# Mutating a nanobody against a bacterial PIN domain protein

The target is a PIN domain-containing protein from Gammaproteobacteria, and the sequence used here may be just one domain of it.

Target sequence: MNNRVLCDTCILIDFANGRSRQLADLHSQNIQLFINPVIELELLQGARNKTEMQKLEKILSMFHHLEMPSEVFSVARQLIKQYSLSHGLRLADALIAATALVYGLELLTVNKKDFRFVPKLVLYTK

Starting nanobody (VHH): QVQLQESGGGLVMTGGSLRLSCAVSGRTSSIRIMAWFRQAPGKEREFVSGMRVSVGTTYSADSVKDRFTISRDKTKNTVYLQMNSLKPEDTAVYYCAASEEYVGNVNIEVSDFDYWGQGTQVTVSS

Predicted complex (target, then binder):
């Protein structure tokens, strides 16, 4: 049983806006929640003022923050070469998928169609 | 070209411990996953434990995850399997394997691995 999950930006956005309790429920189940710098920066970039920025920083503090070593970029490069033209794979999603592959994490996202085609990537389902 | 050589197998009593070694040589920089498999008489080869070389995270089959630990000595290019609380059903030929591709932590198949050792026999007596 894998209790370690990489959380896509959309999951954090839904939580921050009160549209989902999923993160709180997973946290109470002792599921380890992970993010990487891409997810962190995408979330923070969406803040409209200092009050929102502080709220988002507090939300980020509940996660384990992964480094992105050069291997992540190597894998992201492979994914872009393979899937950018055929499936529209974008930079952020490639880096997020690559992080999941390199660390052996299941990926939690609401945008399953954007990742389903990536070989060996496991999407978290409850 | 990667070459793998197991050692450390033998006869051990139920409840005992044993440490297997896998010497890794050749073009080791291309390896992404190191793993141990085992094959009992009359059964298919099955996954035991694996490691993501770049980040050092590990994962194991449910049947062994509280008893067996995979580890690596990077300076010696050696991968280990520490086996504790051994049971007769652990009796098998144990194989070291390596892959140049990432695989998920579930549905791990023999066909996912590019390189194999010759195997080492572990026999657990009652």
């Amino acid at each position: 049983m894998n209790n370690r999950v990489l959380c896509d930006t959309c999951i954090l956005i839904d939580f921050a806006n009160g549209r989902s309790r999923q993160l709180a429920d997973l946290h109470s189940q002792n599921i380890q929640l992970f993010i990487n710098p891409v997810i962190e920066l995408e979330l923070l970039q969406g803040a409209r003022n200092k009050t929102e920025m502080q709220k988002l920083e507090k939300i980020l503090s509940m996660f384990h923050h992964l480094e992105m070593p050069s291997e992540v970029f190597s894998v992201a490069r492979q994914l872009i070469k393979q899937y950018s033209l055929s499936h529209g794979l974008r930079l952020a999603d490639a880096l997020i998928a690559a992080t999941a592959l390199v660390y052996g994490l299941e990926l939690l996202t609401v945008n399953k169609k954007d990742f389903r085609f990536v070989p060996k990537l496991v999407l978290y389902t409850k | 070209q990667v070459q793998l050589q197991e050692s450390g197998g033998g006869l051990v009593m139920t409840g005992g411990s044993l440490r297997l070694s896998c010497a890794v040589s050749g073009r080791t920089s291309s390896i992404r996953i190191m793993a141990w498999f085992r094959q009992a008489p009359g059964k298919e080869r099955e996954f035991v434990s694996g490691m993501r070389v770049s980040v050092g995270t590990t994962y194991s089959a449910d049947s062994v995850k509280d008893r067996f630990t995979i580890s690596r000595d990077k300076t010696k290019n050696t991968v280990y399997l520490q086996m504790n609380s051994l049971k007769p059903e652990d009796t098998a030929v144990y194989y070291c394997a390596a892959s140049e591709e990432y695989v998920g932590n579930v549905n791990i198949e023999v066909s996912d691995f590019d390189y194999w050792g010759q195997g080492t026999q572990v026999t657990v007596s009652s």

The site on the target spans helical residues (E71, V75 and L101 to Y103), loop residues (including N2, G104, L105, K120 and V122) and the strand residues R4 and E106. Numbering runs sequentially along each chain, with no antibody scheme applied.

All structures and outcomes here are computed, so experiments might tell a different story. Each design is compared with the parent sequence, meaning the best one so far.

## Design 1: R52S+Y102F

With R52S in CDR2 and Y102F in CDR3, the modelled interface deteriorates sharply. In the parent sequence, binder R52 hydrogen-bonds to the backbone of target L101 and lies against target Y103 and G104. Binder Y102 hydrogen-bonds to target E71 and nestles against E71, V75, L101 and V102. Shortening the arginine and removing the tyrosine's hydroxyl leaves no reliable pose, and either change could be responsible.

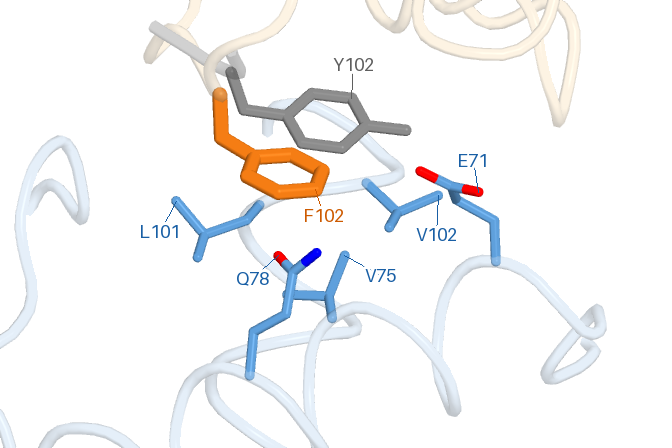
Y102F beside target E71, V75, L101 and V102, with the old side chain gray, the new one orange and target residues blue. The close-ups each come from a single predicted structure, whose polar contacts are dashed; some don't hold up in repeat predictions, and the text doesn't count them.

## Design 2: V55Y+V103I

V55Y+V103I makes the modelled interface much worse. Binder V55 in CDR2 rests on target V102 and Y103, while binder V103 in CDR3 only grazes target K120. The variant cannot be placed with confidence, perhaps because tyrosine is too bulky at position 55.

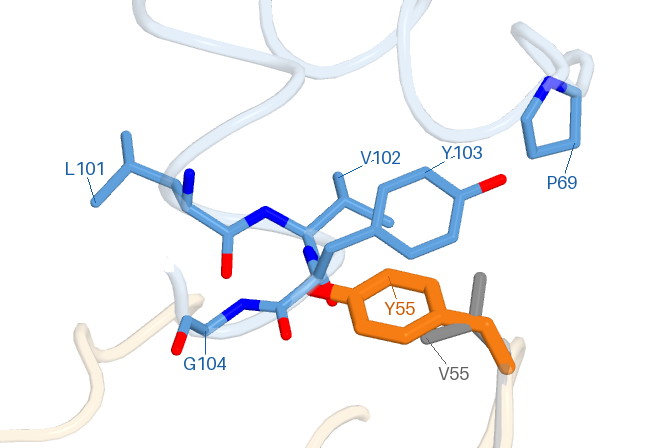
V55Y laid onto the parent's pose, near target P69, V102 and Y103.

## Design 3: G104R+N105A

The modelled interface improves with the CDR3 pair G104R+N105A, which becomes the parent sequence. Binder G104 hardly reached target K120 and V122, whereas arginine lies against both. Binder A105 gives up the asparagine's hydrogen bond to the backbone of target G104 and instead sits against target G104 and L105.

Elsewhere, binder T58 gains a backbone hydrogen bond to target R4, binder V106 meets target V122, and binder R32 loses its hydrogen bond to target Q78. Broader packing plausibly explains the gain, though neither mutation can be credited alone.

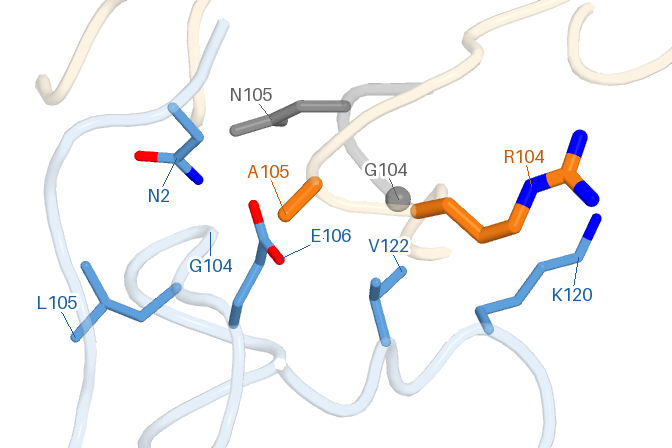
G104R+N105A with target G104, L105, K120 and V122.

## Design 4: R52N+R104V

R52N+R104V brings a large deterioration in the modelled interface. Binder R52 reached target L101 through G104, and binder R104 covered target K120 and V122. No dependable pose emerges, possibly because the shorter side chains cannot span those distances.

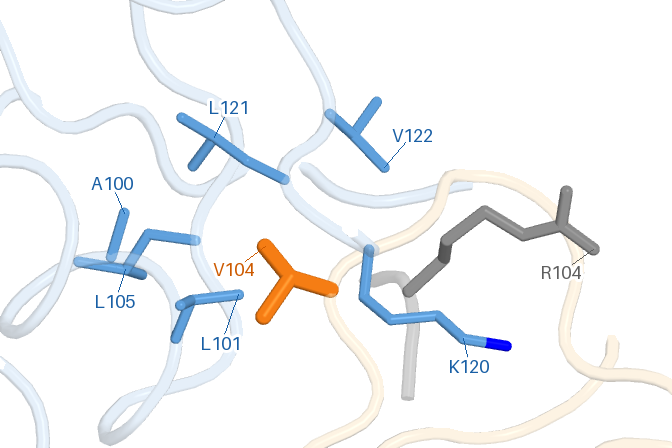
R104V superimposed on the parent's pose, near target L101, K120 and V122.

## Design 5: R32K

R32K, in CDR1, improves the modelled interface and is carried forward. Lysine keeps the positive charge and forms a salt bridge with target E71, just as arginine did. The contacts do not explain why it fares better.

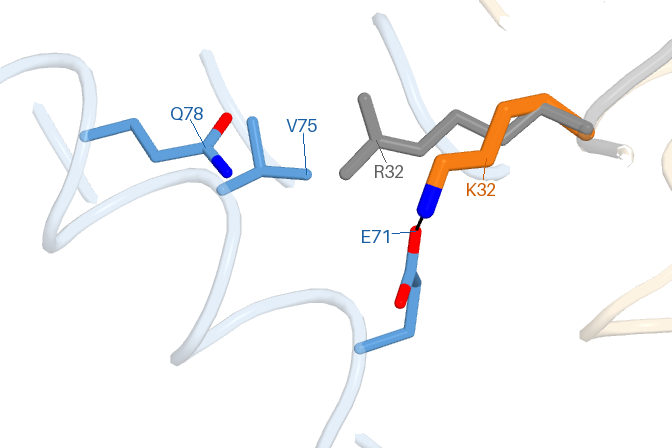
R32K beside target E71, V75 and Q78.

## Design 6: R52L

Under R52L alone, the modelled interface deteriorates badly. The arginine bonded to the backbone of target L101 and leaned on Y103 and G104, but leucine yields no trustworthy pose. A hydrophobic side chain seems insufficient here, which suggests that arginine's reach or charged tip matters.

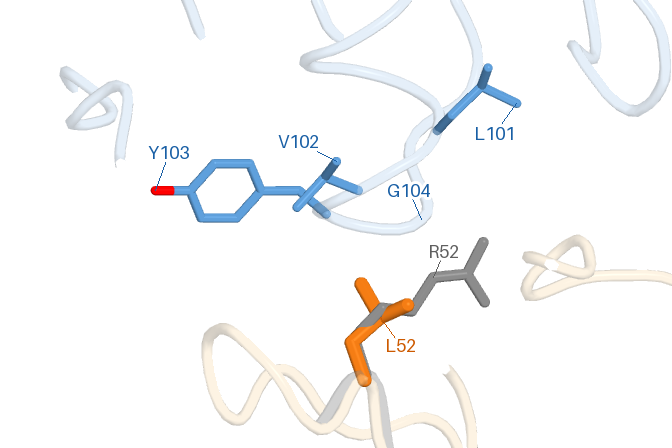
R52L laid onto the parent's pose, with target L101, V102, Y103 and G104.

## Design 7: Y102W

Y102W sets the modelled interface far back. Tryptophan is still aromatic, yet the nanobody no longer has a clear placement. The larger ring may not fit where tyrosine met target V75, L101 and V102, and it has no hydroxyl to offer target E71.

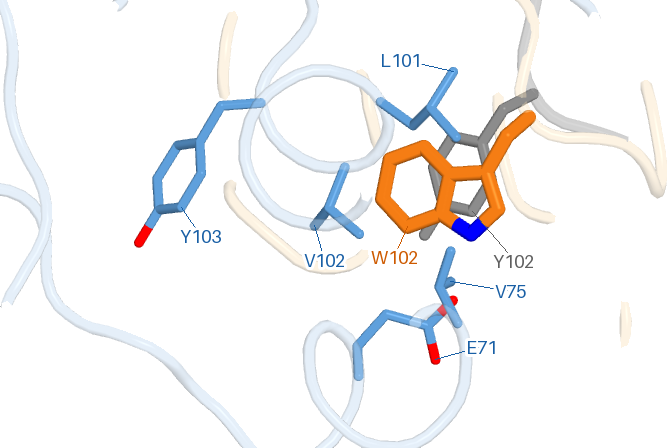
Y102W overlaid on the parent's pose, among target E71, V75, L101 and V102.

## Design 8: Y102A

The modelled interface deteriorates steeply with Y102A. Alanine removes both the ring that covered target V75, L101 and V102 and the hydroxyl available to target E71, and the pose becomes uncertain. Together with the tryptophan result, this suggests a spot that is particular about size and shape.

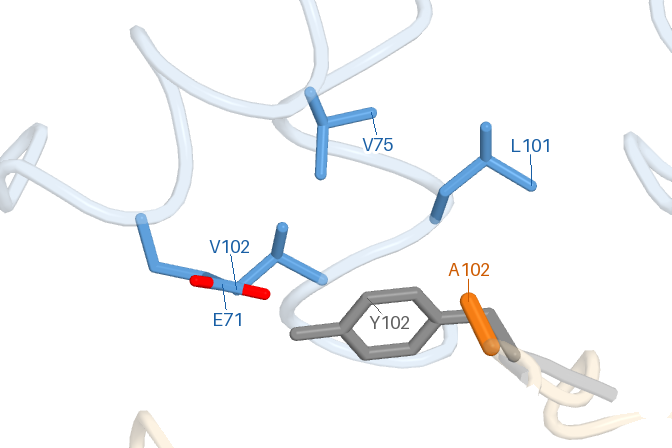
Y102A laid onto the parent's pose, facing target E71, V75, L101 and V102.

## Design 9: Y102F+R104V

Combining Y102F with R104V greatly worsens the modelled interface. The nanobody adopts a different pose, in which binder F102 touches target E71 and S74 without the old hydrogen bond. Binder V104 lies on target Q78, whereas the arginine lay on K120 and V122. One or both original side chains may help hold CDR3 in position.

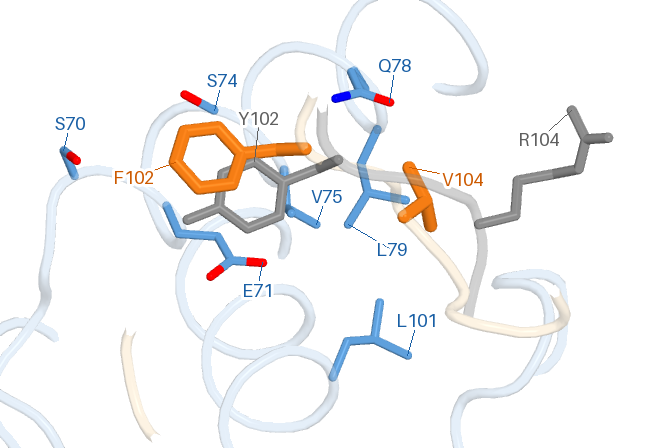
Y102F+R104V near target E71, S74 and Q78, with the old binder laid onto the new pose.

## Design 10: R104F

On its own, R104F causes the modelled interface to deteriorate severely. Arginine's contacts with target K120 and V122 give way to an unresolved pose. Since glycine was tolerated here at the start, the rigid ring may be getting in the way where a flexible arginine can adapt.

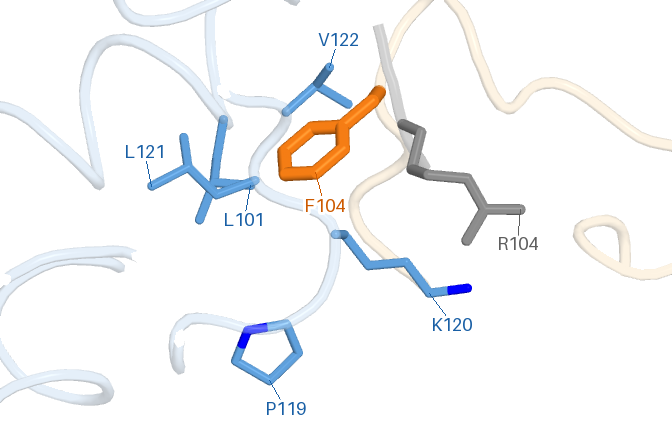
R104F superimposed on the parent's pose, beside target K120, L121 and V122.

## Design 11: Y102N+D112Q

Y102N+D112Q leaves the modelled interface far poorer. Asparagine can hydrogen-bond, but lacks tyrosine's reach toward target E71 and its broad ring. Glutamine at binder position 112, in CDR3, removes the charge that paired with target K120. No convincing pose remains, and the two effects cannot be separated.

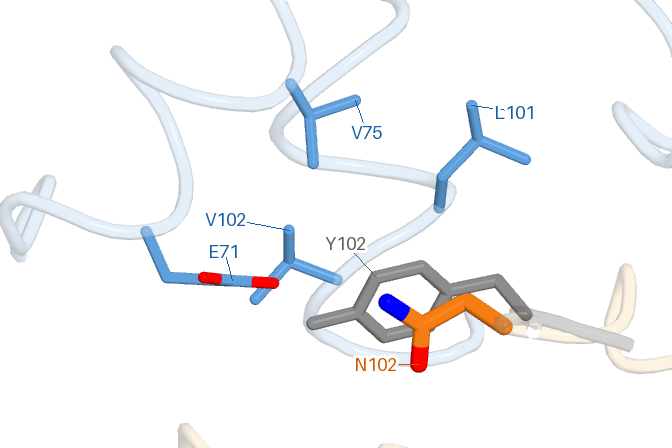
Y102N overlaid on the parent's pose, with target E71, V75, L101 and V102.

## Design 12: V55I+Y59H

A major deterioration of the modelled interface follows the CDR2 mutations V55I+Y59H. Binder V55 sat against target V102 and Y103, and binder Y59 only brushed target R4. The variant has no reliable placement. A tight fit around position 55 could explain this, but the histidine cannot be ruled out.

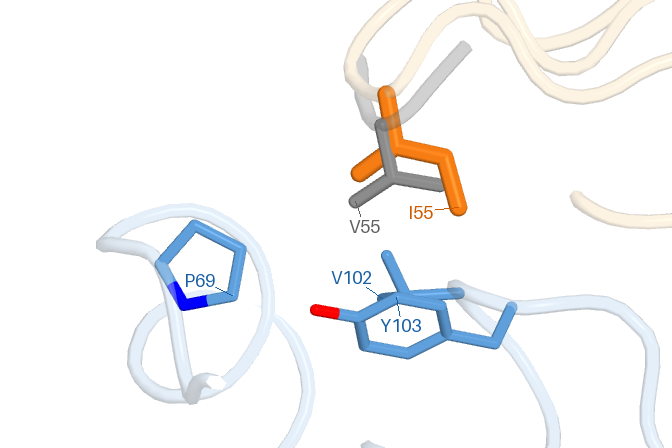
V55I beside target P69, V102 and Y103.

## Design 13: Y102L+R104K

With Y102L+R104K, the modelled interface deteriorates heavily. Leucine keeps hydrophobic character for target V75, L101 and V102 but cannot hydrogen-bond to E71. Lysine keeps the charge near target K120 and V122 but lacks arginine's flat tip. These partial resemblances are apparently not enough together, as the pose is left in doubt.

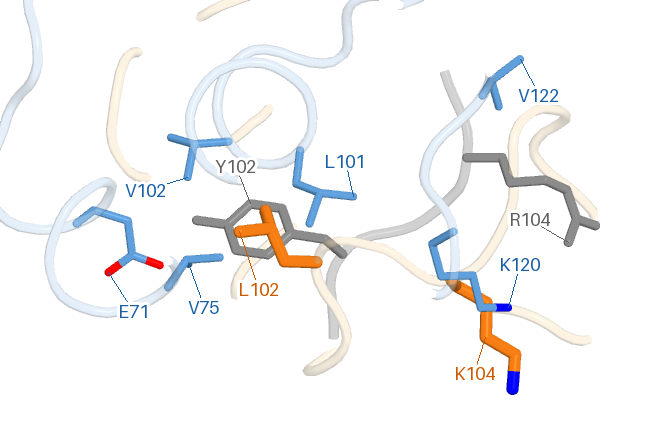
Y102L+R104K laid onto the parent's pose, with target E71, V75, K120 and V122.

## Design 14: S54L

S54L, in CDR2, leaves the modelled interface essentially unchanged and is not kept. Leucine rests against target E71 as serine did, while binder K32 loses its salt bridge to that glutamate. Either the larger side chain compensates, or the bridge contributes only modestly.

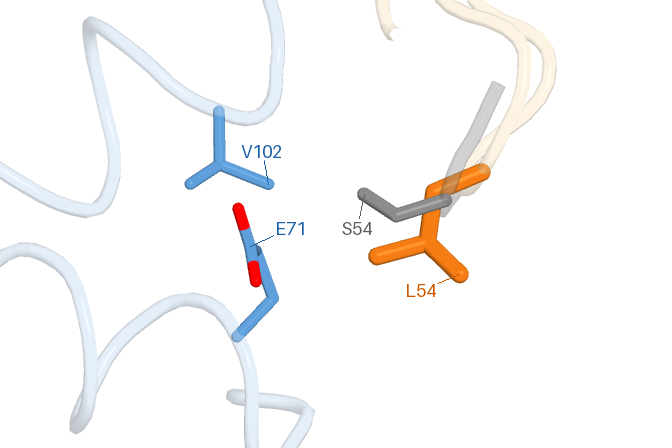
S54L next to target E71 and V102.

## Design 15: S54G+R104Y

The modelled interface fares far worse with S54G+R104Y. Glycine removes the side chain that touched target E71, tyrosine replaces the arginine lying on target K120 and V122, and no clear pose results. This echoes R104F and suggests that rings suit binder position 104 poorly, although glycine may also loosen CDR2.

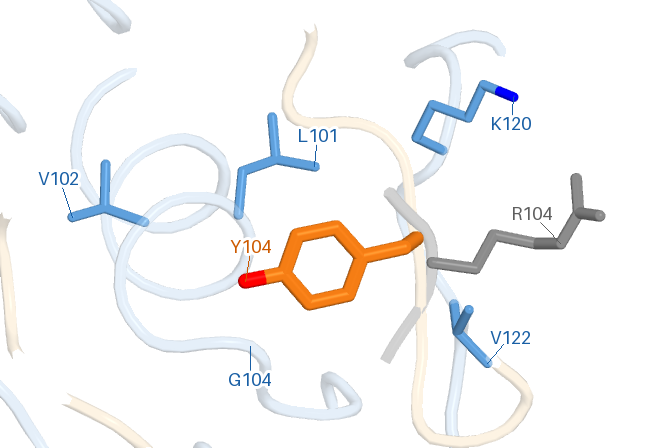
R104Y overlaid on the parent's pose, near target L101, K120 and V122.

## Design 16: Y59H+Y102R

Y59H+Y102R makes the modelled interface deteriorate drastically. Binder Y59 had only a glancing contact with target R4, so the loss of the well-packed binder Y102 is the likelier reason the pose becomes unreliable. Arginine could in principle pair with target E71, but its charge is a poor match for target V75, L101 and V102.

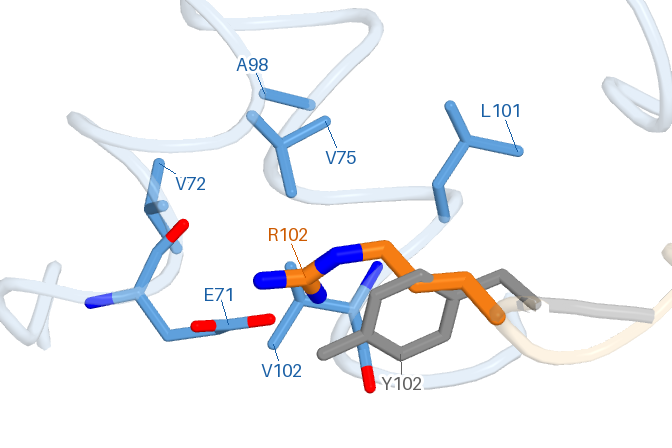
Y102R superimposed on the parent's pose, among target E71, V75, L101 and V102.

## Design 17: Y102F+V106G

After Y102F+V106G, both in CDR3, the modelled interface is much poorer. Binder F102 still covers target V75, L101 and V102 and gains a backbone hydrogen bond to target K120, but no longer engages E71. Binder G106 makes no lasting contact where valine met target V122.

Binder S54 picks up a hydrogen bond to target E71, while binder D112 loses its salt bridge with target K120. The new bonds apparently do not offset the losses, though the hydroxyl's own share is unknown.

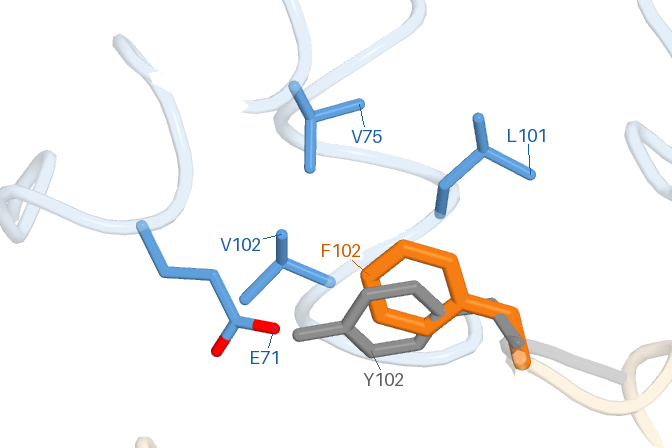
Y102F with target E71, V75, L101 and V102.

## Design 18: S54A+T57A

The CDR2 pair S54A+T57A improves the modelled interface, and both mutations are kept. Binder A54 stays against target E71. Binder A57 only skims target Y103, whose backbone the threonine had hydrogen-bonded.

Binder R52 also loses its hydrogen bond to the backbone of target L101, while binder V106 gains contact with target N2. Smaller side chains may let the loops settle more comfortably, but the contacts do not clearly account for the gain.

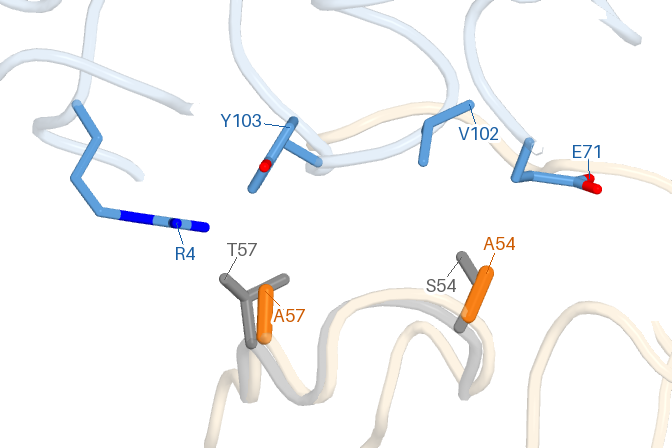
S54A+T57A near target R4, E71, V102 and Y103.

## The final sequence

Design 18 is the best overall. It carries R32K+S54A+T57A+G104R+N105A, and its confidently modelled interface is far better than the starting one.

Final nanobody: QVQLQESGGGLVMTGGSLRLSCAVSGRTSSIKIMAWFRQAPGKEREFVSGMRVAVGATYSADSVKDRFTISRDKTKNTVYLQMNSLKPEDTAVYYCAASEEYVRAVNIEVSDFDYWGQGTQVTVSS

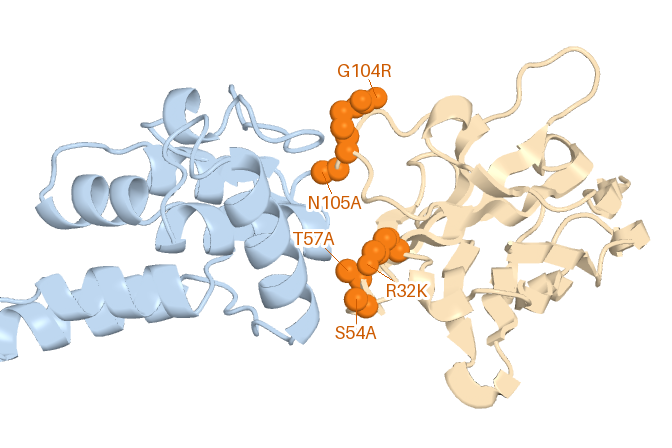
The final complex, with the target pale blue, the binder pale orange and side chains that differ from the start as orange spheres.

## What this target wants from a binder

The predictions favor tyrosine at binder position 102, where it both hydrogen-bonds to target E71 and covers target V75, L101 and V102. They also favor arginine at binder position 52, lying along target V102, Y103 and G104, although its hydrogen bond appears dispensable. Every design that replaces either residue is predicted to be far worse.

Further along CDR3, the favored combination is a long, flexible R104 on target K120 and V122, a small A105 on target G104 and L105, a hydrophobic V106 on target N2 and V122, and an acidic D112 paired with target K120. In CDR1, lysine is preferred to arginine at position 32, opposite target E71. In CDR2, alanines at 54 and 57 do well together, with a compact V55 against target V102 and Y103.

The predictions argue against aromatic rings at binder position 104 and, less certainly because those mutations came in pairs, against enlarging binder V55, stripping the side chain from V106 or neutralizing D112. Preserving every hydrogen bond seems less important, since the modelled interface can improve while trading some of them for packing.